Side-chain replacements in a nanobody designed against FliJ

The target is the flagellar protein FliJ from Laceyella: MFTHRFEQEILLIQRDIQDCERQIAFHQDEMQRAHRHGETEIERFHRQEQLRWERKLRECTRDLIQAEQRLELAKQEEAAFLARNSDARQAGRSRNTWS

The starting nanobody, numbered sequentially along its chain, is: EVQLQASGGGLVQAGGSLRLSCAASGSISNGYYMAWYRQSPGKERELVAKSIGLLTTYADSVKGRFTISNDAAKNTVDLQMNSLKPEDTAVYYCNARIPGGVGSPSSALDVWGQGTQVTVSS

This is the structural model for those sequences.
Amino acid sequence: MFTHRFEQEILLIQRDIQDCERQIAFHQDEMQRAHRHGETEIERFHRQEQLRWERKLRECTRDLIQAEQRLELAKQEEAAFLARNSDARQAGRSRNTWS
Amino acid sequence: EVQLQASGGGLVQAGGSLRLSCAASGSISNGYYMAWYRQSPGKERELVAKSIGLLTTYADSVKGRFTISNDAAKNTVDLQMNSLKPEDTAVYYCNARIPGGVGSPSSALDVWGQGTQVTVSS
């Protein structure tokens, strides 16, 4: 279970990315709607919100890259641990007398 | 899921005041977009006031008399109605426009509350 907590972290970040994407799409569509109705202040509000969520998305994307790197390191450590334990069990069986 | 409940309606004499409240039963962290509409018999529902972030917009017929306000701690949007006139008589509805959920066919959903009756007598 070396990797379980890192996999959970990645799932949470992916959920946050999906939420950012939904927010961006919402504000993009609301911005266009405000534009069609000549509502300049409302259009500007949605443009600012879209930019804010795009910044958050970039932050989450950086977090995802870092979390994926931590998971990859954890996988390497797990593989090394399992290899040492497998070799020890095989070596131990070879040293034991046959029965 | 978001549900809206409007309250505070009633009977009032012309020149009087009422305060309507719209309570949300779910998370409205996306509730930057809240509005009050009204509908008189035989007429189309019309915008009265809306609040989008810090921006407020009012119908010309209510400017200077009505004030929309948010209370994030109570998860409510209120409409303070002053100097009421008989022509303000209507059923008042609160509305939220929120991001669509995963798999939604559109980026936005309109959520409506039940109406509350306001009657202004001369």
């Amino acid at each position: 279970m070396f990797t379980h907590r890192f996999e959970q972290e990645i799932l949470l970040i992916q959920r946050d990315i999906q939420d950012c994407e939904r927010q961006i799409a919402f504000h993009q569509d609301e911005m266009q709607r405000a534009h069609r109705h000549g509502e300049t202040e409302i259009e500007r509000f949605h443009r600012q919100e879209q930019l804010r969520w795009e910044r958050k998305l970039r932050e989450c994307t950086r977090d995802l890259i870092q979390a994926e790197q931590r998971l990859e390191l954890a996988k390497q450590e797990e593989a090394a641990f399992l290899a040492r334990n497998s070799d020890a069990r095989q070596a131990g069986r070879s040293r034991n007398t046959w029965s | 899921e978001v549900q809206l409940q409007a309250s505070g309606g009633g009977l009032v004499q012309a020149g009087g005041s009422l305060r309507l409240s719209c309570a949300a039963s779910g998370s409205i962290s996306n509730g930057y977009y809240m509005a009050w509409y009204r509908q008189s018999p035989g007429k189309e529902r019309e915008l009265v006031a809306k609040s989008i972030g810090l921006l407020t917009t009012y119908a010309d017929s209510v400017k200077g008399r009505f004030t929309i306000s948010n209370d994030a701690a109570k998860n409510t949007v209120d409409l303070q109605m002053n100097s009421l006139k008989p022509e303000d008589t209507a059923v008042y509805y609160c509305n939220a426009r929120i991001p669509g959920g995963v798999g939604s066919p559109s980026s936005a959903l309109d959520v409506w509350g039940q109406g509350t009756q306001v009657t202004v007598s001369s």

All structures and binding outcomes described here come from computational prediction, not from measurement.

Trial 1 makes G53L/S107Y in the starting design, which serves as the reference. Gly53 in CDR2 only grazes the target's Phe45, while Ser107 in CDR3 rests against the target's Ala25 and Asp29 and hydrogen bonds to the latter. The pair is predicted to impair binding. No reliable pose emerges for the variant. Both replacements add considerable bulk, so crowding is plausible, but either could be responsible.

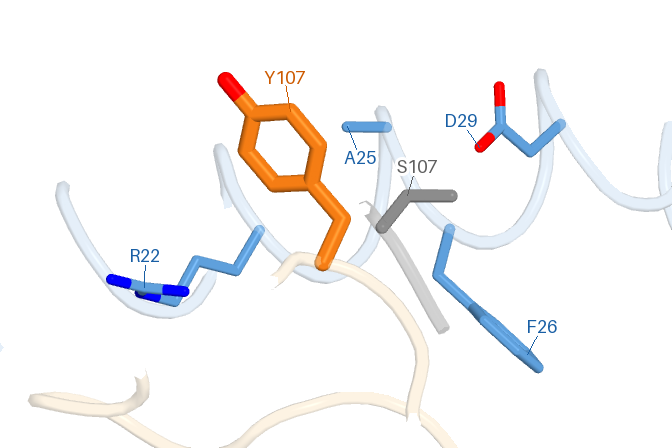
S107Y beside target Arg22, Ala25, Phe26 and Asp29, with the old side chain in gray, the new one in orange and target residues in blue. Here and below, any dashes link polar atoms that lie close in one sampled model; a bond that most other predictions lack is treated as absent in the text.

Trial 2 tests R97W. Arg97 in CDR3 lies against the target's Glu30 and Arg33, forming a salt bridge with the glutamate while sitting close to the arginine's like charge. This variant is predicted to bind worse, and it cannot be placed with confidence. Tryptophan removes the repulsion but also the salt bridge, and a rigid ring probably suits this charged patch poorly.

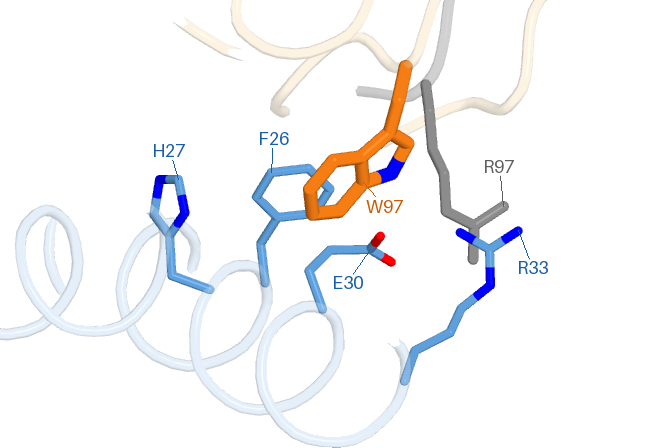
R97W laid onto the earlier design's pose, with target Phe26, His27, Glu30 and Arg33.

In trial 3 the replacement is V102E, at a CDR3 valine that packs against the target's Arg22. Predicted binding is essentially unchanged, and the reference stays. Glu102 only brushes the target's Gln18 and Arg22. An acid beside an arginine looks attractive, but no salt bridge appears, perhaps because both flexible side chains are well solvated.

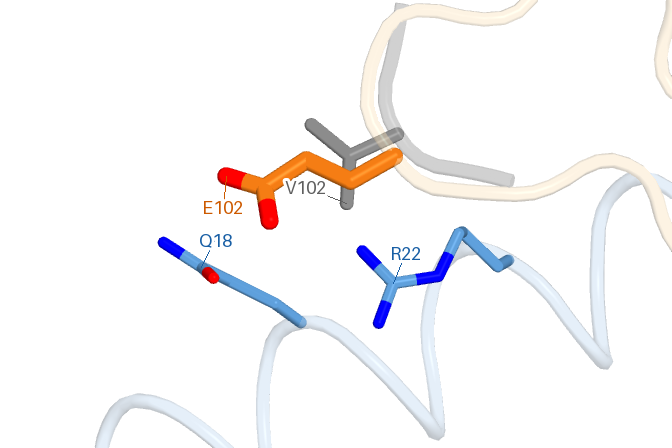
V102E with target Gln18 and Arg22.

Trial 4 introduces A108Y in CDR3, where the alanine's methyl group meets the target's Phe26. The replacement is expected to reduce affinity. The complex has no dependable pose, and the likely explanation is that a tyrosine ring needs more room than this site offers.

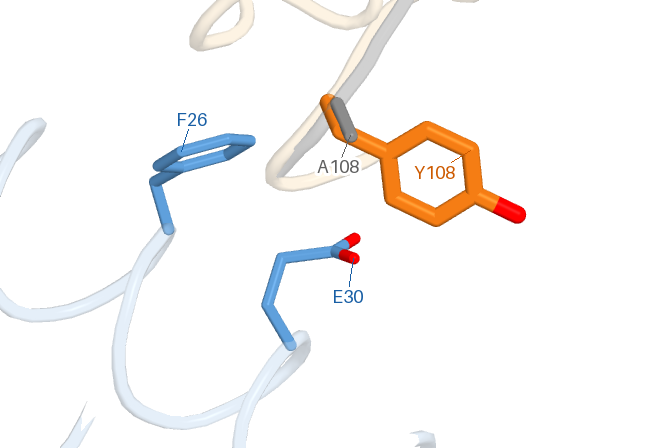
A108Y with target Phe26 and Glu30.

Trial 5 turns to CDR2 with I52F. Ile52 sits on a hydrophobic patch formed by the target's Ile42 and Phe45. The prediction is for worse binding, with no well-defined arrangement of the two chains. Phenylalanine keeps the hydrophobic character, so its greater size and flat shape are the more likely problem.

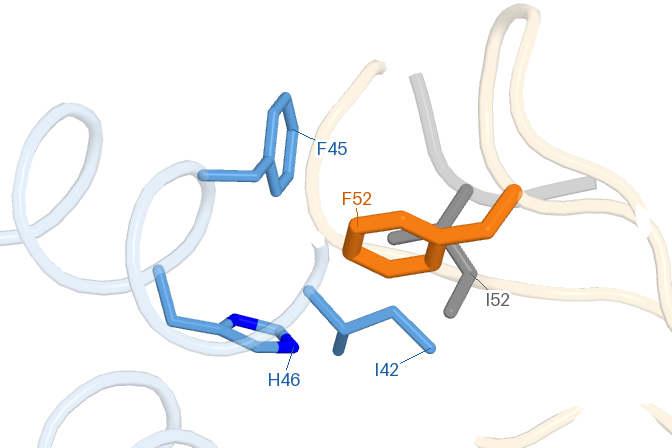
I52F with target Ile42, Phe45 and His46.

Trial 6 makes Y32D in CDR1, at a tyrosine that has no consistent contact with the target in the reference. It is predicted to impair binding, and the variant's position on the target is uncertain. The contacts do not explain this result, although the ring may help support the nanobody's own loops.

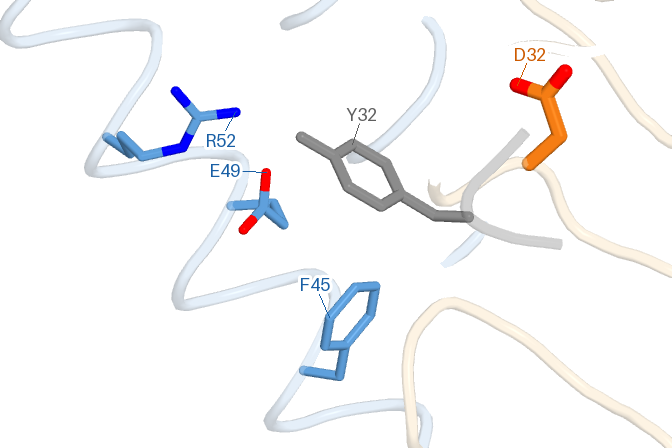
Y32D with target Phe45, Glu49 and Arg52.

Trial 7 tries R97K, at the arginine that pairs with the target's Glu30 and adjoins its Arg33. The lysine variant is predicted to bind worse and yields no trustworthy pose. Since both lysine and tryptophan fall short, positive charge alone or bulk alone seems insufficient. The site probably depends on arginine's reach and its flat guanidinium group, which can donate several hydrogen bonds.

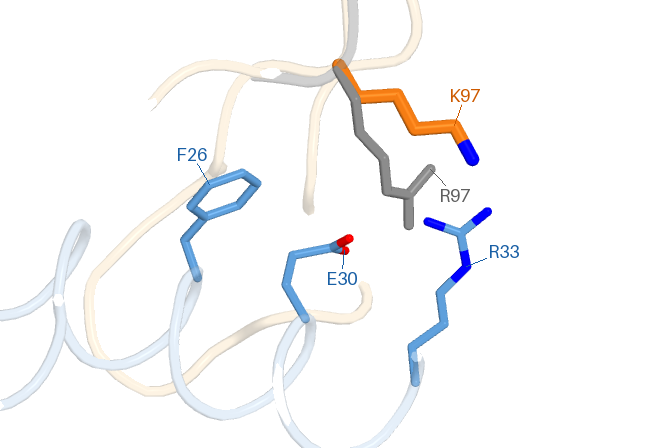
R97K laid onto the earlier design's pose, with target Phe26, Glu30 and Arg33.

Trial 8 tests P99Y in CDR3, where the proline ring lies against the target's Phe26. Reduced affinity is expected, and the binding mode is left unresolved. Tyrosine could stack with phenylalanine in principle, but here it may crowd the contact while giving up proline's restraint on the backbone.

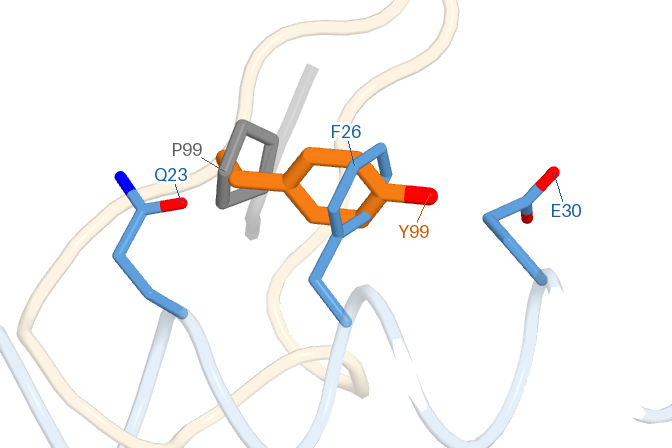
P99Y laid onto the earlier design's pose, with target Gln23, Phe26 and Glu30.

Trial 9 makes A108V, at the alanine touching the target's Phe26. This is predicted to improve binding, and the variant becomes the reference. Val108 keeps the Phe26 contact and also reaches the target's Glu30, although the binder's Ser107 no longer packs against the target's Asp29. A short branched side chain seems to fill space that alanine leaves empty, without demanding the room that tyrosine does.

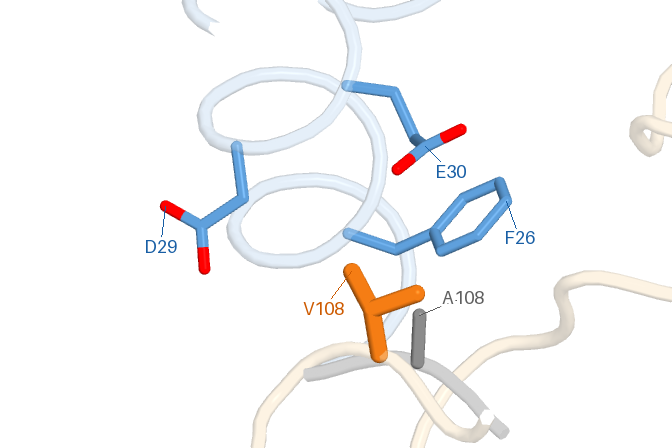
A108V with target Phe26, Asp29 and Glu30.

Trial 10 applies Y32D to the new reference, in which the binder's Tyr32 now hydrogen bonds to the target's Gln23 and packs against its Phe26. The variant is predicted to bind much worse. It has no reliable pose. Aspartate is probably too short to reach Gln23, and it offers a charge where Phe26 had an aromatic partner.

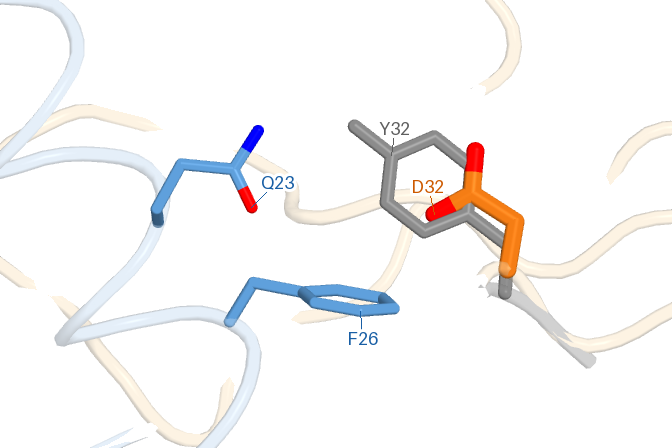
Y32D laid onto the earlier design's pose, with target Gln23 and Phe26.

Trial 11 combines G31S/V102P. Gly31 in CDR1 makes only glancing contact with the target's His27 and Phe45, and Val102 now just skims the target's Arg22. Together the replacements are expected to enhance affinity, and both are carried forward. Ser31 packs against the target's Phe45 and Glu49, and Pro102 settles against Arg22. Serine adds a little contact surface and proline may steady CDR3, but their contributions cannot be separated.

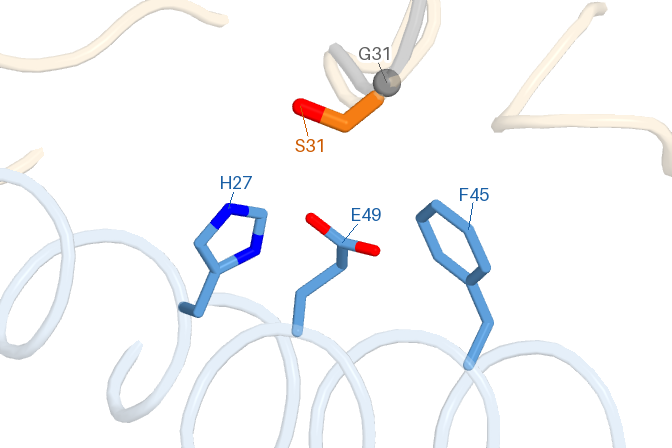
G31S with target His27, Phe45 and Glu49.

Trial 12 makes P99I, at the proline resting on the target's Phe26. It is predicted to impair binding severely, and no convincing complex results. With both an aromatic and an aliphatic replacement faring poorly, hydrophobicity does not appear to be enough. Proline's compact ring, or the loop shape it imposes, is probably what matters.

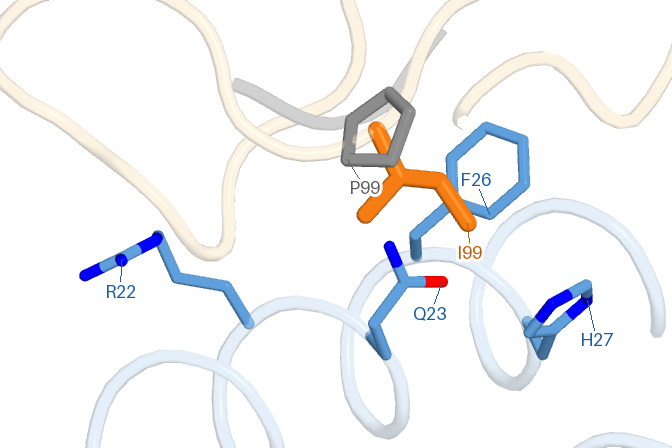
P99I laid onto the earlier design's pose, with target Arg22, Gln23, Phe26 and His27.

Trial 13 tests V108L, where the valine contacts the target's Phe26 and Glu30. A large reduction in affinity is expected. The leucine variant cannot be positioned with any certainty. Leucine is only one carbon larger, but it branches farther from the backbone, and together with the tyrosine result this suggests a tight limit on length.

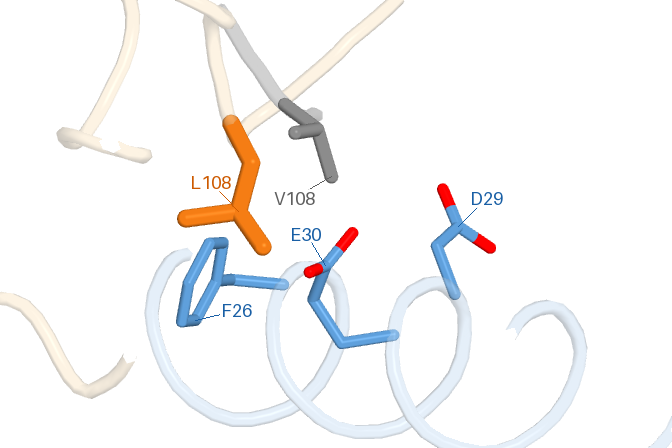
V108L laid onto the earlier design's pose, with target Phe26, Asp29 and Glu30.

Trial 14 introduces I52V, at the isoleucine lying on the target's Ile42 and Phe45. This design is predicted to bind better and takes over as the reference. Val52 touches the same target residues, so the contacts alone do not account for the gain. Given the phenylalanine result, a smaller branched side chain may simply let CDR2 sit more comfortably on the patch.

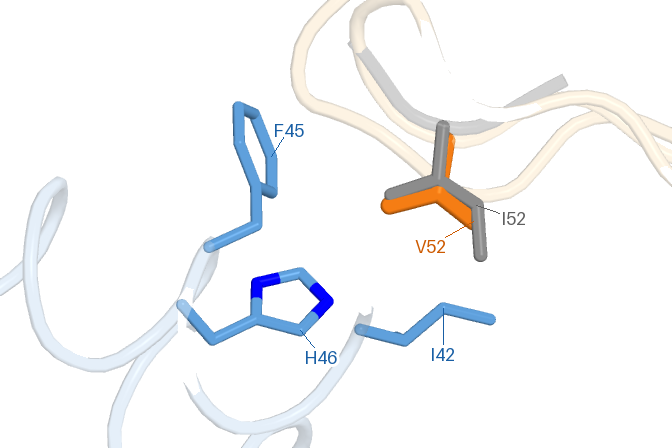
I52V with target Ile42, Phe45 and His46.

Trial 15 pairs G53A/P102R. Gly53 has only a faint contact with the target's Phe45, and Pro102 packs against the target's Arg22. The combination is predicted to impair binding. Ala53 does pack on Phe45, but Arg102 makes only marginal contact with Arg22, and the binder's Ser31 loses its contact with the target's Glu49. Charge repulsion, a looser CDR3 or a methyl group shifting the fit could each contribute, and the trial does not distinguish them.

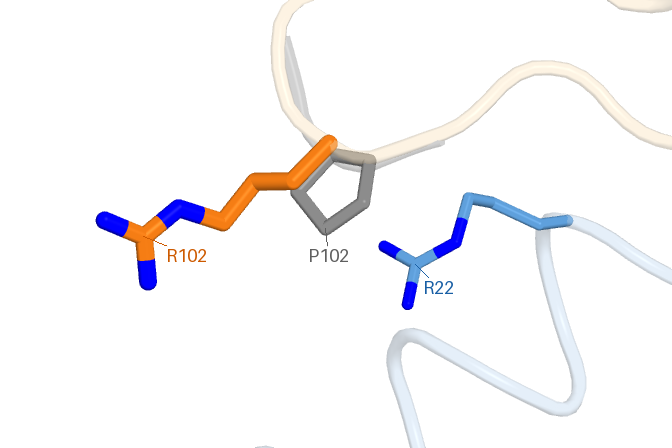
P102R with target Arg22.

Trial 16 makes Y32L, at the tyrosine that hydrogen bonds to the target's Gln23 and leans on its Phe26. Much worse binding is predicted. Leu32 still packs against Phe26, but the hydrogen bond is gone, and the binder's Arg97 stops packing against the target's Glu30. Hydrophobic contact alone seems inadequate, and tyrosine's ring and hydroxyl may also help hold neighboring parts of the interface in register.

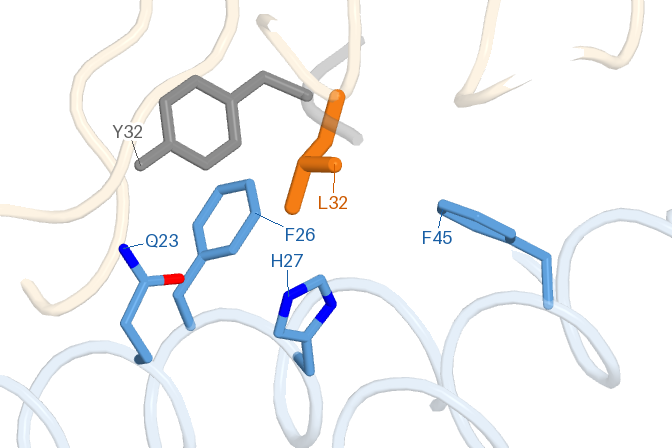
Y32L with target Gln23, Phe26, His27 and Phe45.

Trial 17 returns to V108L in the current reference, where the valine packs against the target's Phe26. The replacement is expected to reduce affinity sharply, again without a dependable pose. The intervening changes in the binder's loops apparently make no extra room for leucine.

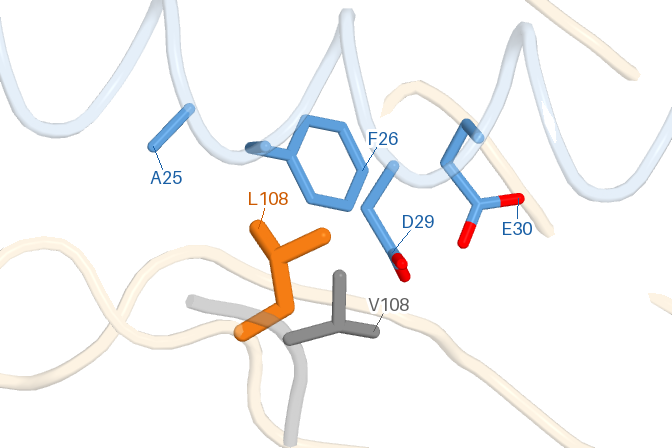
V108L with target Ala25, Phe26, Asp29 and Glu30.

Trial 18 tests G101Q in CDR3, at a glycine that just brushes the target's Arg22. It makes no appreciable difference to predicted binding, so glycine is kept. Gln101 touches Arg22 just as lightly. The side chain probably points mostly into solvent, where it neither adds nor disrupts much.

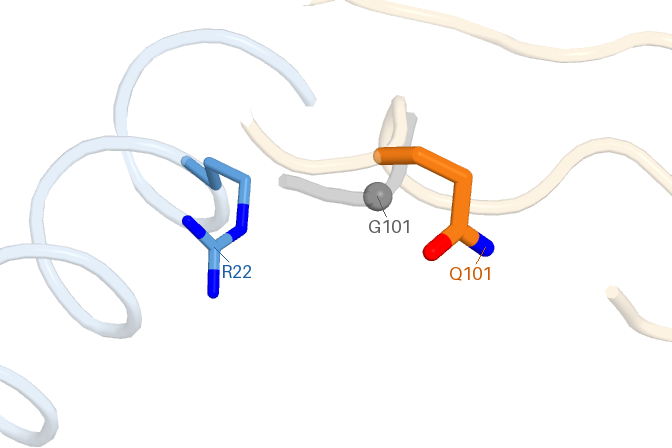
G101Q with target Arg22.

Trial 19 makes Y32D in the current reference, where Tyr32 still engages the target's Gln23 and Phe26. The variant is predicted to bind far worse, and its placement is uncertain. Read alongside the leucine result, this suggests that the position needs both an aromatic surface and a polar group at the far end of the side chain.

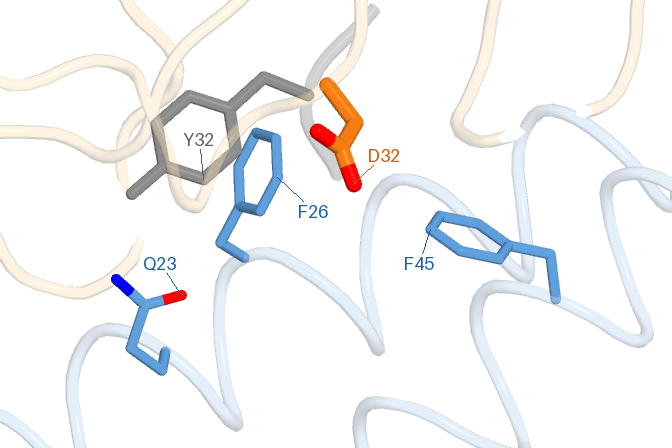
Y32D with target Gln23, Phe26 and Phe45.

The best design is the one from trial 14, carrying G31S/I52V/V102P/A108V. It is predicted to bind much better than the starting nanobody, and its interface is modelled with confidence.

Its sequence is: EVQLQASGGGLVQAGGSLRLSCAASGSISNSYYMAWYRQSPGKERELVAKSVGLLTTYADSVKGRFTISNDAAKNTVDLQMNSLKPEDTAVYYCNARIPGGPGSPSSVLDVWGQGTQVTVSS

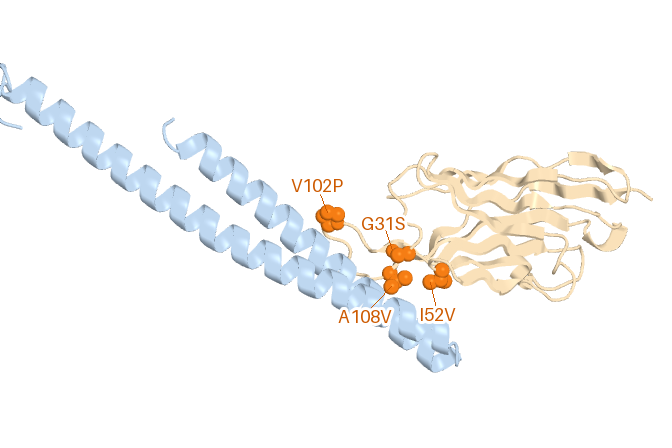
The whole final complex, with the target in pale blue, the binder in pale orange and the side chains that differ from the start as orange spheres.

The predictions favor a binder that fits closely around two hydrophobic areas on the target's helices. One is the target's Phe26, which is met by the binder's Tyr32, Pro99 and Val108. Tyrosine is preferred at position 32, where it also hydrogen bonds to the target's Gln23, proline at 99, and a short branched side chain at 108. The other centers on the target's Ile42 and Phe45, where the binder's position 52 does best with valine. Nearby, the binder's Leu55, never varied, covers the target's Glu41 and Ile42, and the small polar Ser31 meets the target's Phe45 and Glu49.

Polar contacts complete the modelled interface. The binder's position 97 favors arginine for its salt bridge to the target's Glu30, despite the target's Arg33 close by. The binder's Lys50 pairs with the target's Glu39, and its Ser107 hydrogen bonds to the target's Asp29, though neither is tested alone. Beside the target's Arg22, the binder appears more tolerant, with glutamine at 101 and glutamate at 102 making little difference. Proline at 102 and serine at 31 are supported only as a pair.

The predictions argue against anything larger than valine at binder positions 52 and 108, and against giving up Tyr32, Arg97 or Pro99. They also suggest caution in enlarging Gly53 or Ser107 or placing arginine at 102, although those replacements appear only in combinations. Overall they favor small adjustments of fit over added bulk.